Fitting a nanobody to an acidic face of a PH domain-containing protein

How does a binder hold a surface crowded with carboxylates? This site, on a PH domain-containing protein from Rhodobacterales, mixed helical glutamates and loop aspartates with hydrophobic side chains and a few basic ones. Covering such groups displaces water, a cost that new interactions must repay.

The target sequence: MEKFNFIVDVMNNGPIERMESFVHEEFLFFKEYGMQDRGEWLSEIRELVEGDWQFKEPNLVAENEDVLVFNHIVLDDGQKFRVTAVNFSKDGQTWRLSTHRTLIKD

The starting nanobody: QVQLVQSGGGLVQAGGSLRLSCAASVRSFSIYELGWYRQAPGKQRELVADIDSYGDTNYADSGKGRFTISRDNAKNTVYLQMNRLKPEDTAVYYCHAELEAADAYRAWGQGTQVTVSS

Modelled complex:
């Protein structure tokens, strides 16, 4: 619960500096067709946090000291997607992140 | 927070040129992936061109060689230069801005009509 609640709160309410201390120096974000390092990822996340980003329907799937899995809803060009985020921890910090989206038909 | 305001469309004869502009209200314009899409009546919205945060461009076959996308990060603006226009280019043109970390977070401009008469 602790990591999930923290991530949702920082992304929705900021300030982004709370996220910066939580993200491991070796952090990588993996996408199907590429990846971002810590600096690239945080630069984009800052733009979202300092803008109007809000998680829609964030839902915890699993959490322990090593892993956090949650999903949330994204709207893209009139279509609804469920995005699943998988986070791995190292030294108490988020170390690896991957996301996968699936179209919501119903 | 992200607002995209388009300008530069209109009516032009075949063979003519237009430049579309899209100004963004964002803090860090340089990190966005930007692009232009178009939608003709009764058709799906299709990619025309995009440009990433590193300046690398990609073009759909329909406009390749005739269309040039560019960005001016100092003015928070993305452009589409369209040359040698054909009646088939008639559509509503939309700019978009995207951040990859948000898993396809997109903002869309209001749309600009381009009409190419024969």
């Amino acid at each position: 619960m602790e990591k999930f609640n923290f991530i949702v709160d920082v992304m929705n309410n900021g300030p982004i500096e709370r996220m910066e201390s939580f993200v491991h120096e070796e952090f990588l974000f993996f996408k199907e067709y590429g990846m971002q390092d810590r600096g690239e990822w945080l630069s984009e996340i800052r733009e979202l946090v300092e803008g109007d980003w809000q998680f829609k329907e964030p839902n915890l799937v699993a959490e322990n000291e090593d892993v956090l899995v949650f999903n949330h809803i994204v709207l893209d060009d009139g279509q609804k997607f469920r995005v699943t985020a998988v986070n791995f921890s190292k030294d108490g910090q988020t170390w690896r992140l991957s996301t996968h989206r699936t179209l919501i038909k119903d | 927070q992200v607002q995209l305001v388009q300008s530069g469309g209109g009516l032009v004869q075949a063979g003519g040129s237009l430049r579309l502009s899209c100004a963004a209200s964002v803090r860090s314009f340089s990190i966005y992936e930007l692009g232009w899409y178009r939608q003709a009546p009764g058709k799906q919205r299709e990619l025309v061109a995009d440009i990433d945060s590193y300046g690398d461009t990609n073009y759909a076959d329909s406009g390749k060689g005739r269309f040039t996308i560019s960005r001016d990060n100092a003015k928070n603006t993305v452009y589409l230069q369209m040359n040698r226009l054909k009646p088939e280019d008639t559509a509503v043109y939309y700019c978009h801005a995207e951040l990859e970390a948000a898993d396809a977070y997109r903002a869309w401009g209001q749309g600009t009509q381009v009409t190419v008469s024969s």

Every structure and ranking here came from computer prediction, and none from experiment. Residues are numbered sequentially along each chain, without an antibody scheme. Mutations were always in the binder, and each mutant was compared with its parent, the best design up to that point.

Mutant 1. V26→G + Y32→H ranked far worse. In CDR1, V26 had only grazed target E47, while Y32 had rested against it and formed a hydrogen bond. The mutant could not be placed reliably. Losing the tyrosine's reach was a plausible cause, though glycine may also have loosened the loop.

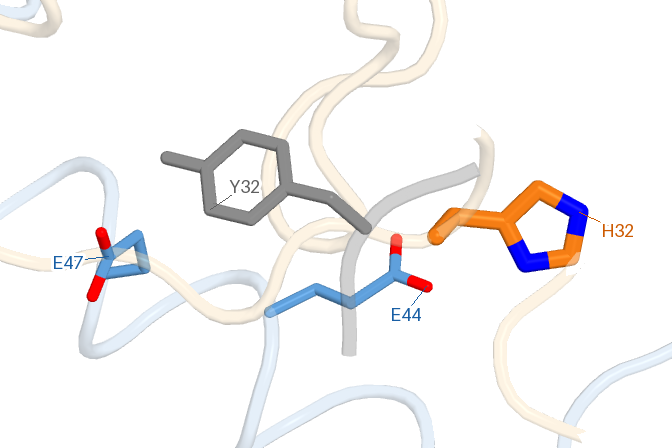
Y32→H overlaid on the parent's pose near target E44 and E47, with the old side chain gray, the new one orange and target residues blue. Dashes in these pictures mark polar contacts in a single prediction; a bond that most other predictions lack is treated as absent in the text.

Mutant 2. S28→M + S53→K + A104→G brought a predicted gain and became the parent. In CDR2, K53 formed a salt bridge to target E44 where serine had made no steady contact. Binder M28 added a backbone hydrogen bond to target E47, while position 104 remained peripheral. Pairing lysine with glutamate was the likeliest benefit, although no mutation was isolated.

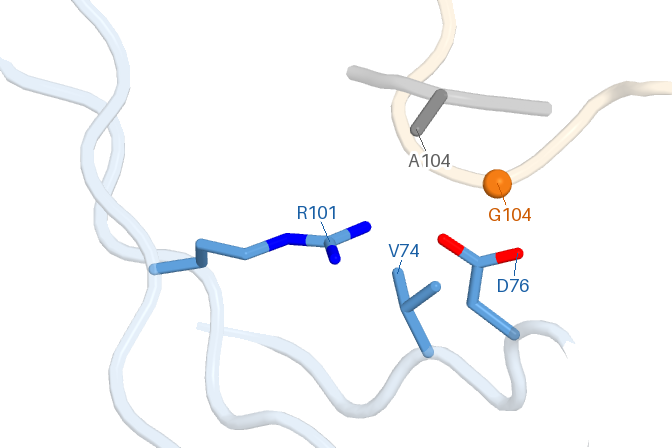
A104→G beside target V74, D76 and R101.

Mutant 3. R27→H + D103→K produced a large predicted loss. Binder R27 had formed salt bridges with target E47 and E50; the shorter, mostly neutral histidine kept contact with E47 but neither bridge. In CDR3, D103 had paired with target R101, which lysine merely brushed. Both ends of the interface thus gave up charge pairing.

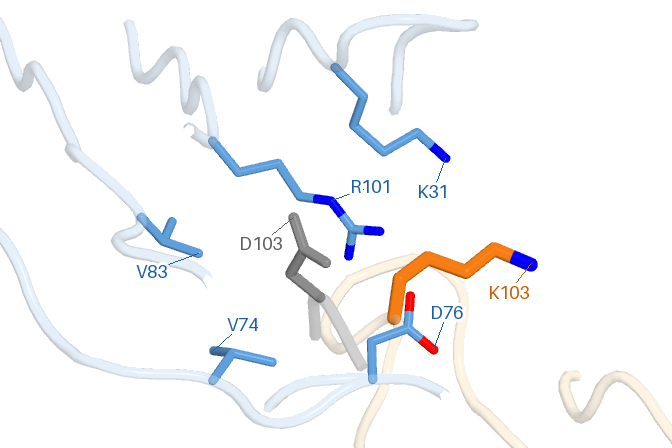
D103→K among target K31, V74, D76, V83 and R101.

Mutant 4. L99→E + E100→N ranked far below the parent, with no dependable binding geometry. Binder L99 had lain against target E44, E47 and L48, and binder E100 had made backbone hydrogen bonds to target K31 and E44. A carboxylate in leucine's place probably faced repulsion from those glutamates.

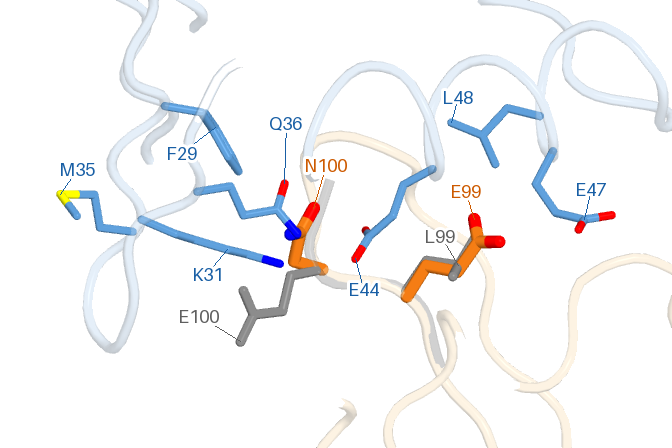
L99→E + E100→N overlaid on the parent's pose near target K31, E44, E47 and L48.

Mutant 5. For I31→R + Y32→H, the predicted loss was large. Binder I31 had leaned on target S43 and E44, with its neighbor Y32 against target E47. The mutant's placement was uncertain. Arginine might seem suited to an acidic helix, but it did not rescue a design that again carried H32.

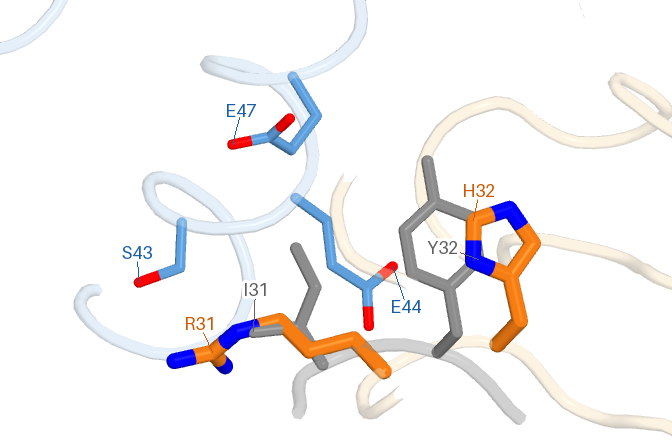
I31→R + Y32→H beside target S43, E44 and E47.

Mutant 6. I31→F + G104→N + R106→K also ranked far worse. Two side chains grew, at binder 31 against the target helix and at 104 near target D76, and lysine replaced the arginine that had paired with D76. Crowding was possible, but without a trustworthy model the cause stayed open.

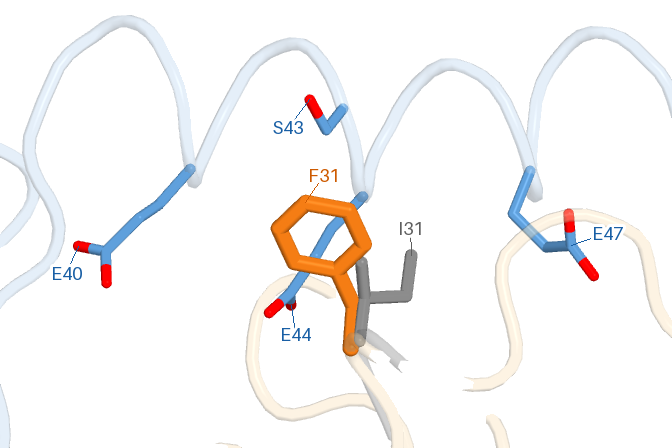
I31→F beside target E40, S43, E44 and E47.

Mutant 7. E100→L + A102→G + Y105→E gave a large predicted loss and no convincing complex. Binder A102 and Y105 had both covered target L48, and Y105 had hydrogen-bonded to target D52. Removing that nonpolar cover while bringing an acid near an aspartate may have been the problem.

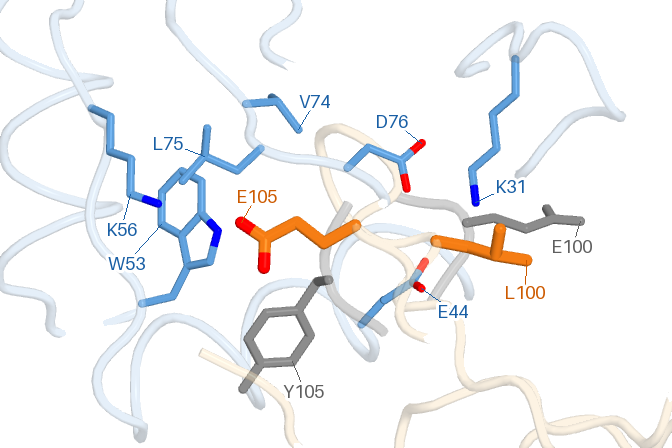
E100→L + Y105→E with target K31, E44, W53 and D76.

Mutant 8. R27→S + M28→K + G104→Y ranked worse. Binder S27 hydrogen-bonded to target E47 but lost arginine's salt bridges, and binder K28 supplied only the existing backbone bond. The new Y104 settled against target D76 and R101, hydrogen-bonding to the latter, while binder D103 lost its bridge to R101. The added contacts apparently did not repay the lost ion pairs.

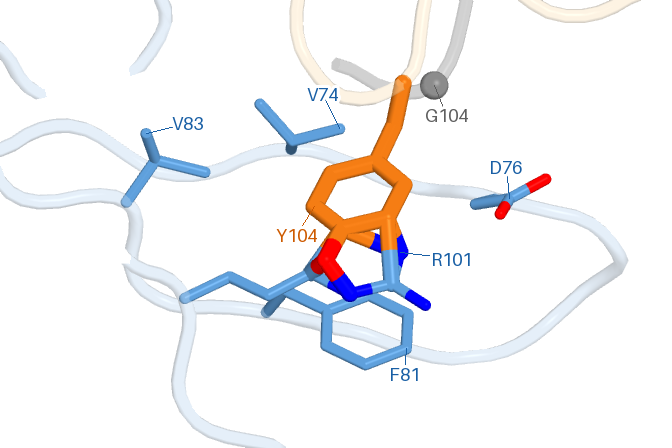
G104→Y among target V74, D76, V83 and R101.

Mutant 9. With R27→Y + I31→V + G104→D, the design ranked far worse and had no reliable placement. The changes removed the binder's positive partner for target E47 and E50, trimmed a side chain resting on the helix, and introduced an acid near target D76. Poorer charge matching was a reasonable suspicion.

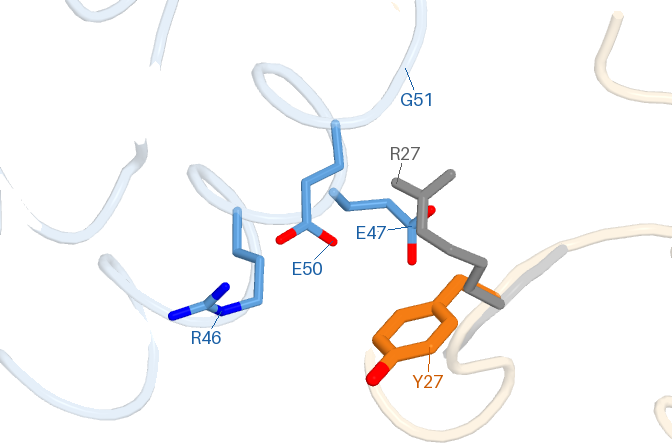
R27→Y overlaid on the parent's pose near target R46, E47 and E50.

Mutant 10. K53→E + D103→M + Y105→F was a predicted loss. At binder 53, attraction to target E44 became a like-charge encounter. Binder M103 found hydrophobic company in target F55 and V83 but gave up the bridge to target R101. Lacking tyrosine's hydroxyl, binder F105 lost the bond to target D52 and also left target L48.

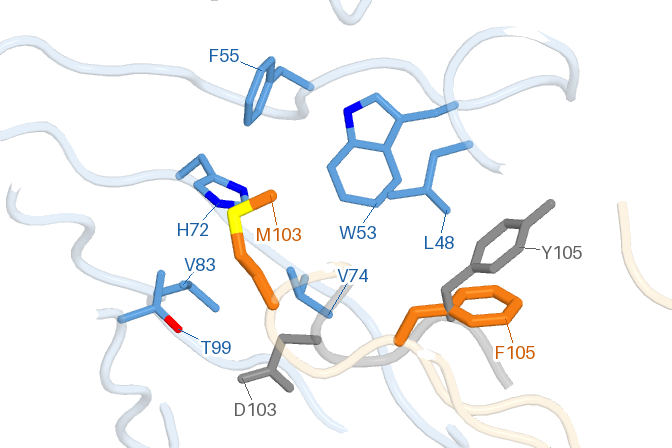
D103→M + Y105→F among target L48, W53, F55, V83 and T99.

Mutant 11. Y54→T + A101→I + G104→K ranked far worse, leaving the complex ill-defined. Binder Y54 had hydrogen-bonded to target E40, a long reach for threonine. Binder A101 had sat against target E44 and bonded to it through the backbone, so a branched replacement may not have fitted. The lysine's part was unclear.

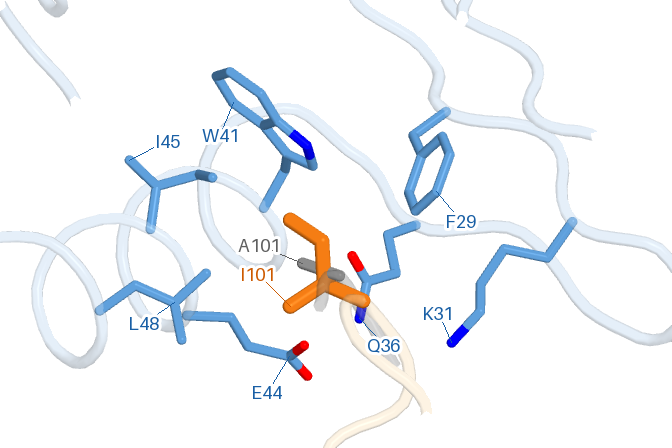
A101→I among target F29, W41, E44, I45 and L48.

Mutant 12. A102→G + G104→L ranked below the parent. Binder 102 lost its contact with target L48, while the new L104 took up L48 and W53 on the target. Binder Y105 also lost its hydrogen bond to target D52. This suggested that CDR3 had rearranged, trading contacts without net benefit.

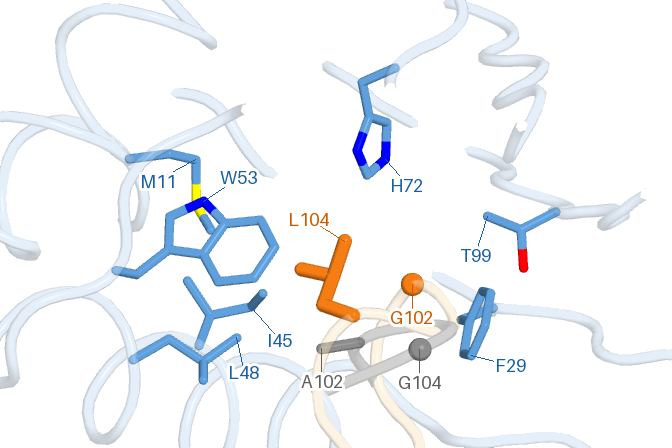
A102→G + G104→L, with the parent overlaid on the new pose, near target F29, L48 and W53.

Mutant 13. Y54→R + E100→Y ranked better and became the parent. Binder R54 turned the hydrogen bond to target E40 into a salt bridge. Binder Y100 kept glutamate's backbone bonds, spread over target F29, K31, G34 and Q36, and hydrogen-bonded to the backbone of target K31, G34 and M35. A ring bearing a hydroxyl seemed well suited to these strands, though the two mutations were not separated.

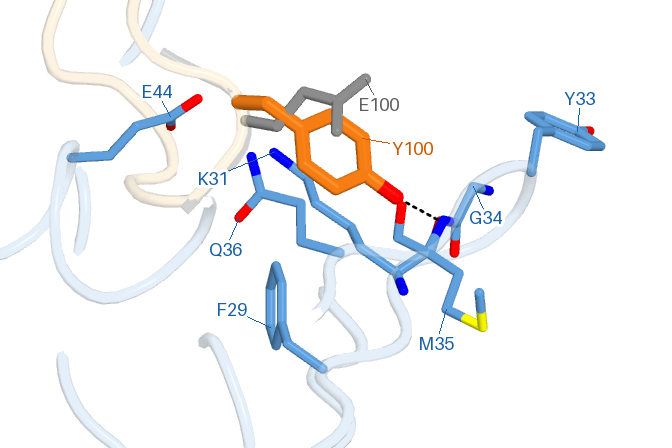
E100→Y among target F29, K31, G34, M35, Q36 and E44.

Mutant 14. M28→S + R54→Y + E98→Q yielded a predicted gain and was carried forward. Binder 28 withdrew to a glancing contact with target E47, and binder 54 returned to a hydrogen bond with target E40, so R54 was dispensable. Neither residue at binder 98 touched the target steadily. The contacts did not explain the gain, though removing a negative charge may have helped near this acidic surface.

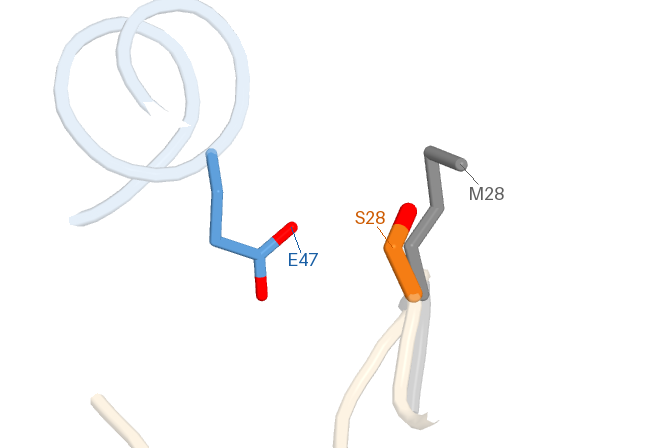
M28→S beside target E47.

Mutant 15. I31→V + Y100→P + G104→A ranked worse. Binder V31 kept isoleucine's contacts, and binder A104 met target D76. Binder P100, however, touched only target E44, losing the strand contacts and the backbone hydrogen bonds. Proline has no backbone NH to donate, which made it the leading suspect.

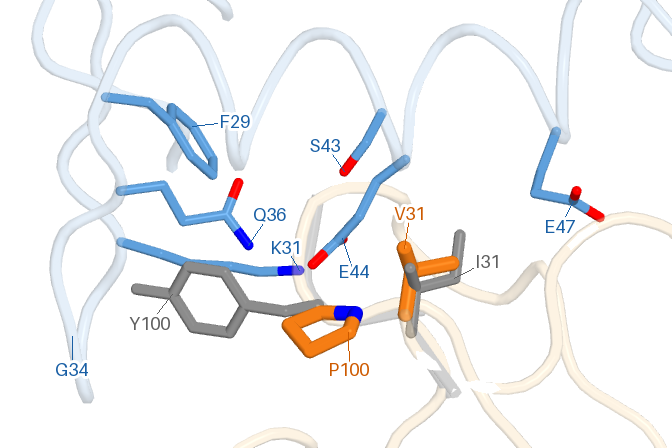
I31→V + Y100→P near target F29, K31, Q36, S43 and E44.

Mutant 16. Y100→E + D103→K caused a large predicted loss. Binder E100 formed a salt bridge with target K31 but surrendered most of tyrosine's footprint. Binder D103 had bridged target K31 and R101 while resting on target V74 and V83; lysine did neither. As in mutant 3, a positive charge seemed misplaced in this basic corner.

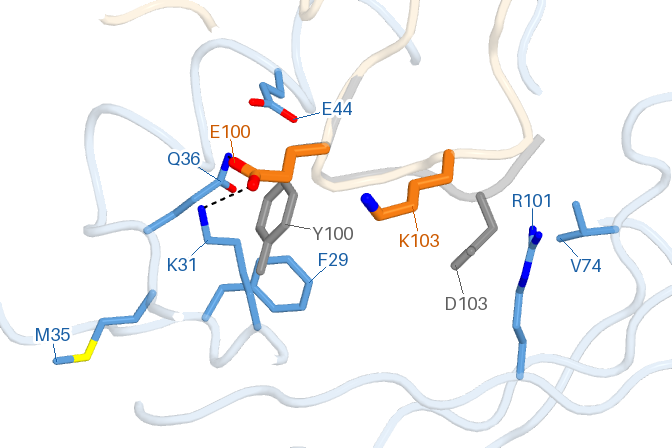
Y100→E + D103→K near target K31, Q36, E44, V74 and R101.

Mutant 17. Y100→I + A102→G ranked about level with the parent, which was retained. Binder I100 touched target Q36 and preserved the backbone bonds to target K31 and E44, while binder G102 only skimmed target L48. Tyrosine's wider network and alanine's methyl group therefore appeared dispensable, at least in this combination.

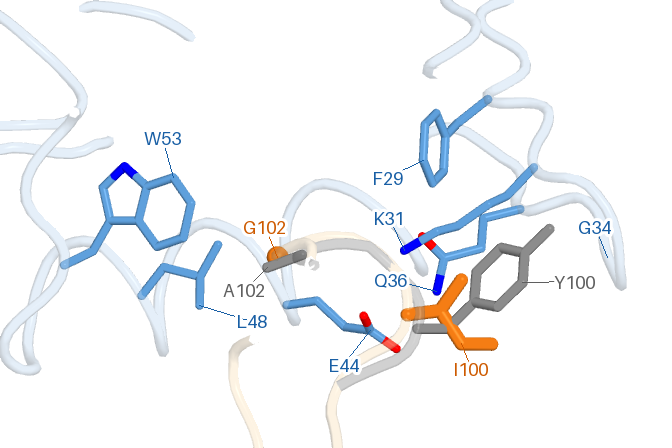
Y100→I + A102→G near target K31, Q36, E44, L48 and W53.

The best design overall was mutant 14: QVQLVQSGGGLVQAGGSLRLSCAASVRSFSIYELGWYRQAPGKQRELVADIDKYGDTNYADSGKGRFTISRDNAKNTVYLQMNRLKPEDTAVYYCHAQLYAADGYRAWGQGTQVTVSS

It differed from the start by S53→K + E98→Q + E100→Y + A104→G and ranked far better, with moderate confidence in its predicted interface.

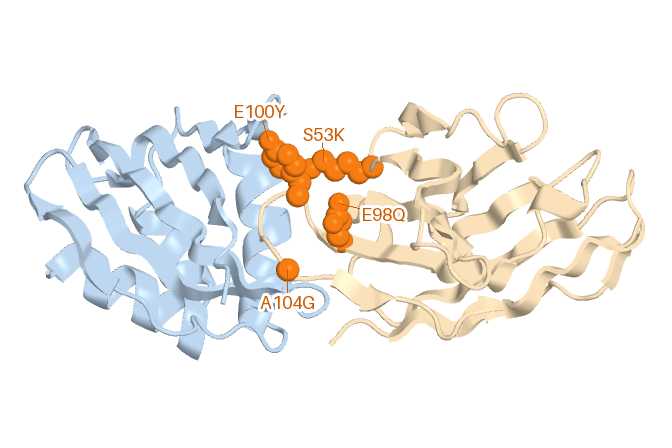
The final complex, with the target pale blue, the binder pale orange and side chains that differ from the start as orange spheres.

What did this target want? The predictions favored charges matched to their local partners: binder R27 against target E47 and E50, binder K53 against target E44, and binder R106 against target D76 and D77, but an acid at binder 103 for target K31 and R101. Binder Y32 and Y54 supplied hydrogen bonds to target E47 and E40, and binder I31, L99 and Y105 provided nonpolar surface against the helix and target W53. At binder 100, tyrosine or isoleucine served, with the backbone bonds intact. Small residues were favored at binder 101 and 104.

The predictions argued against removing R27, histidine at 32, acids at 53, 99 or 105, proline at 100, lysine at 103 and bulk at 104. Every mutant combined several changes, so these remained inferences rather than proven effects of single residues.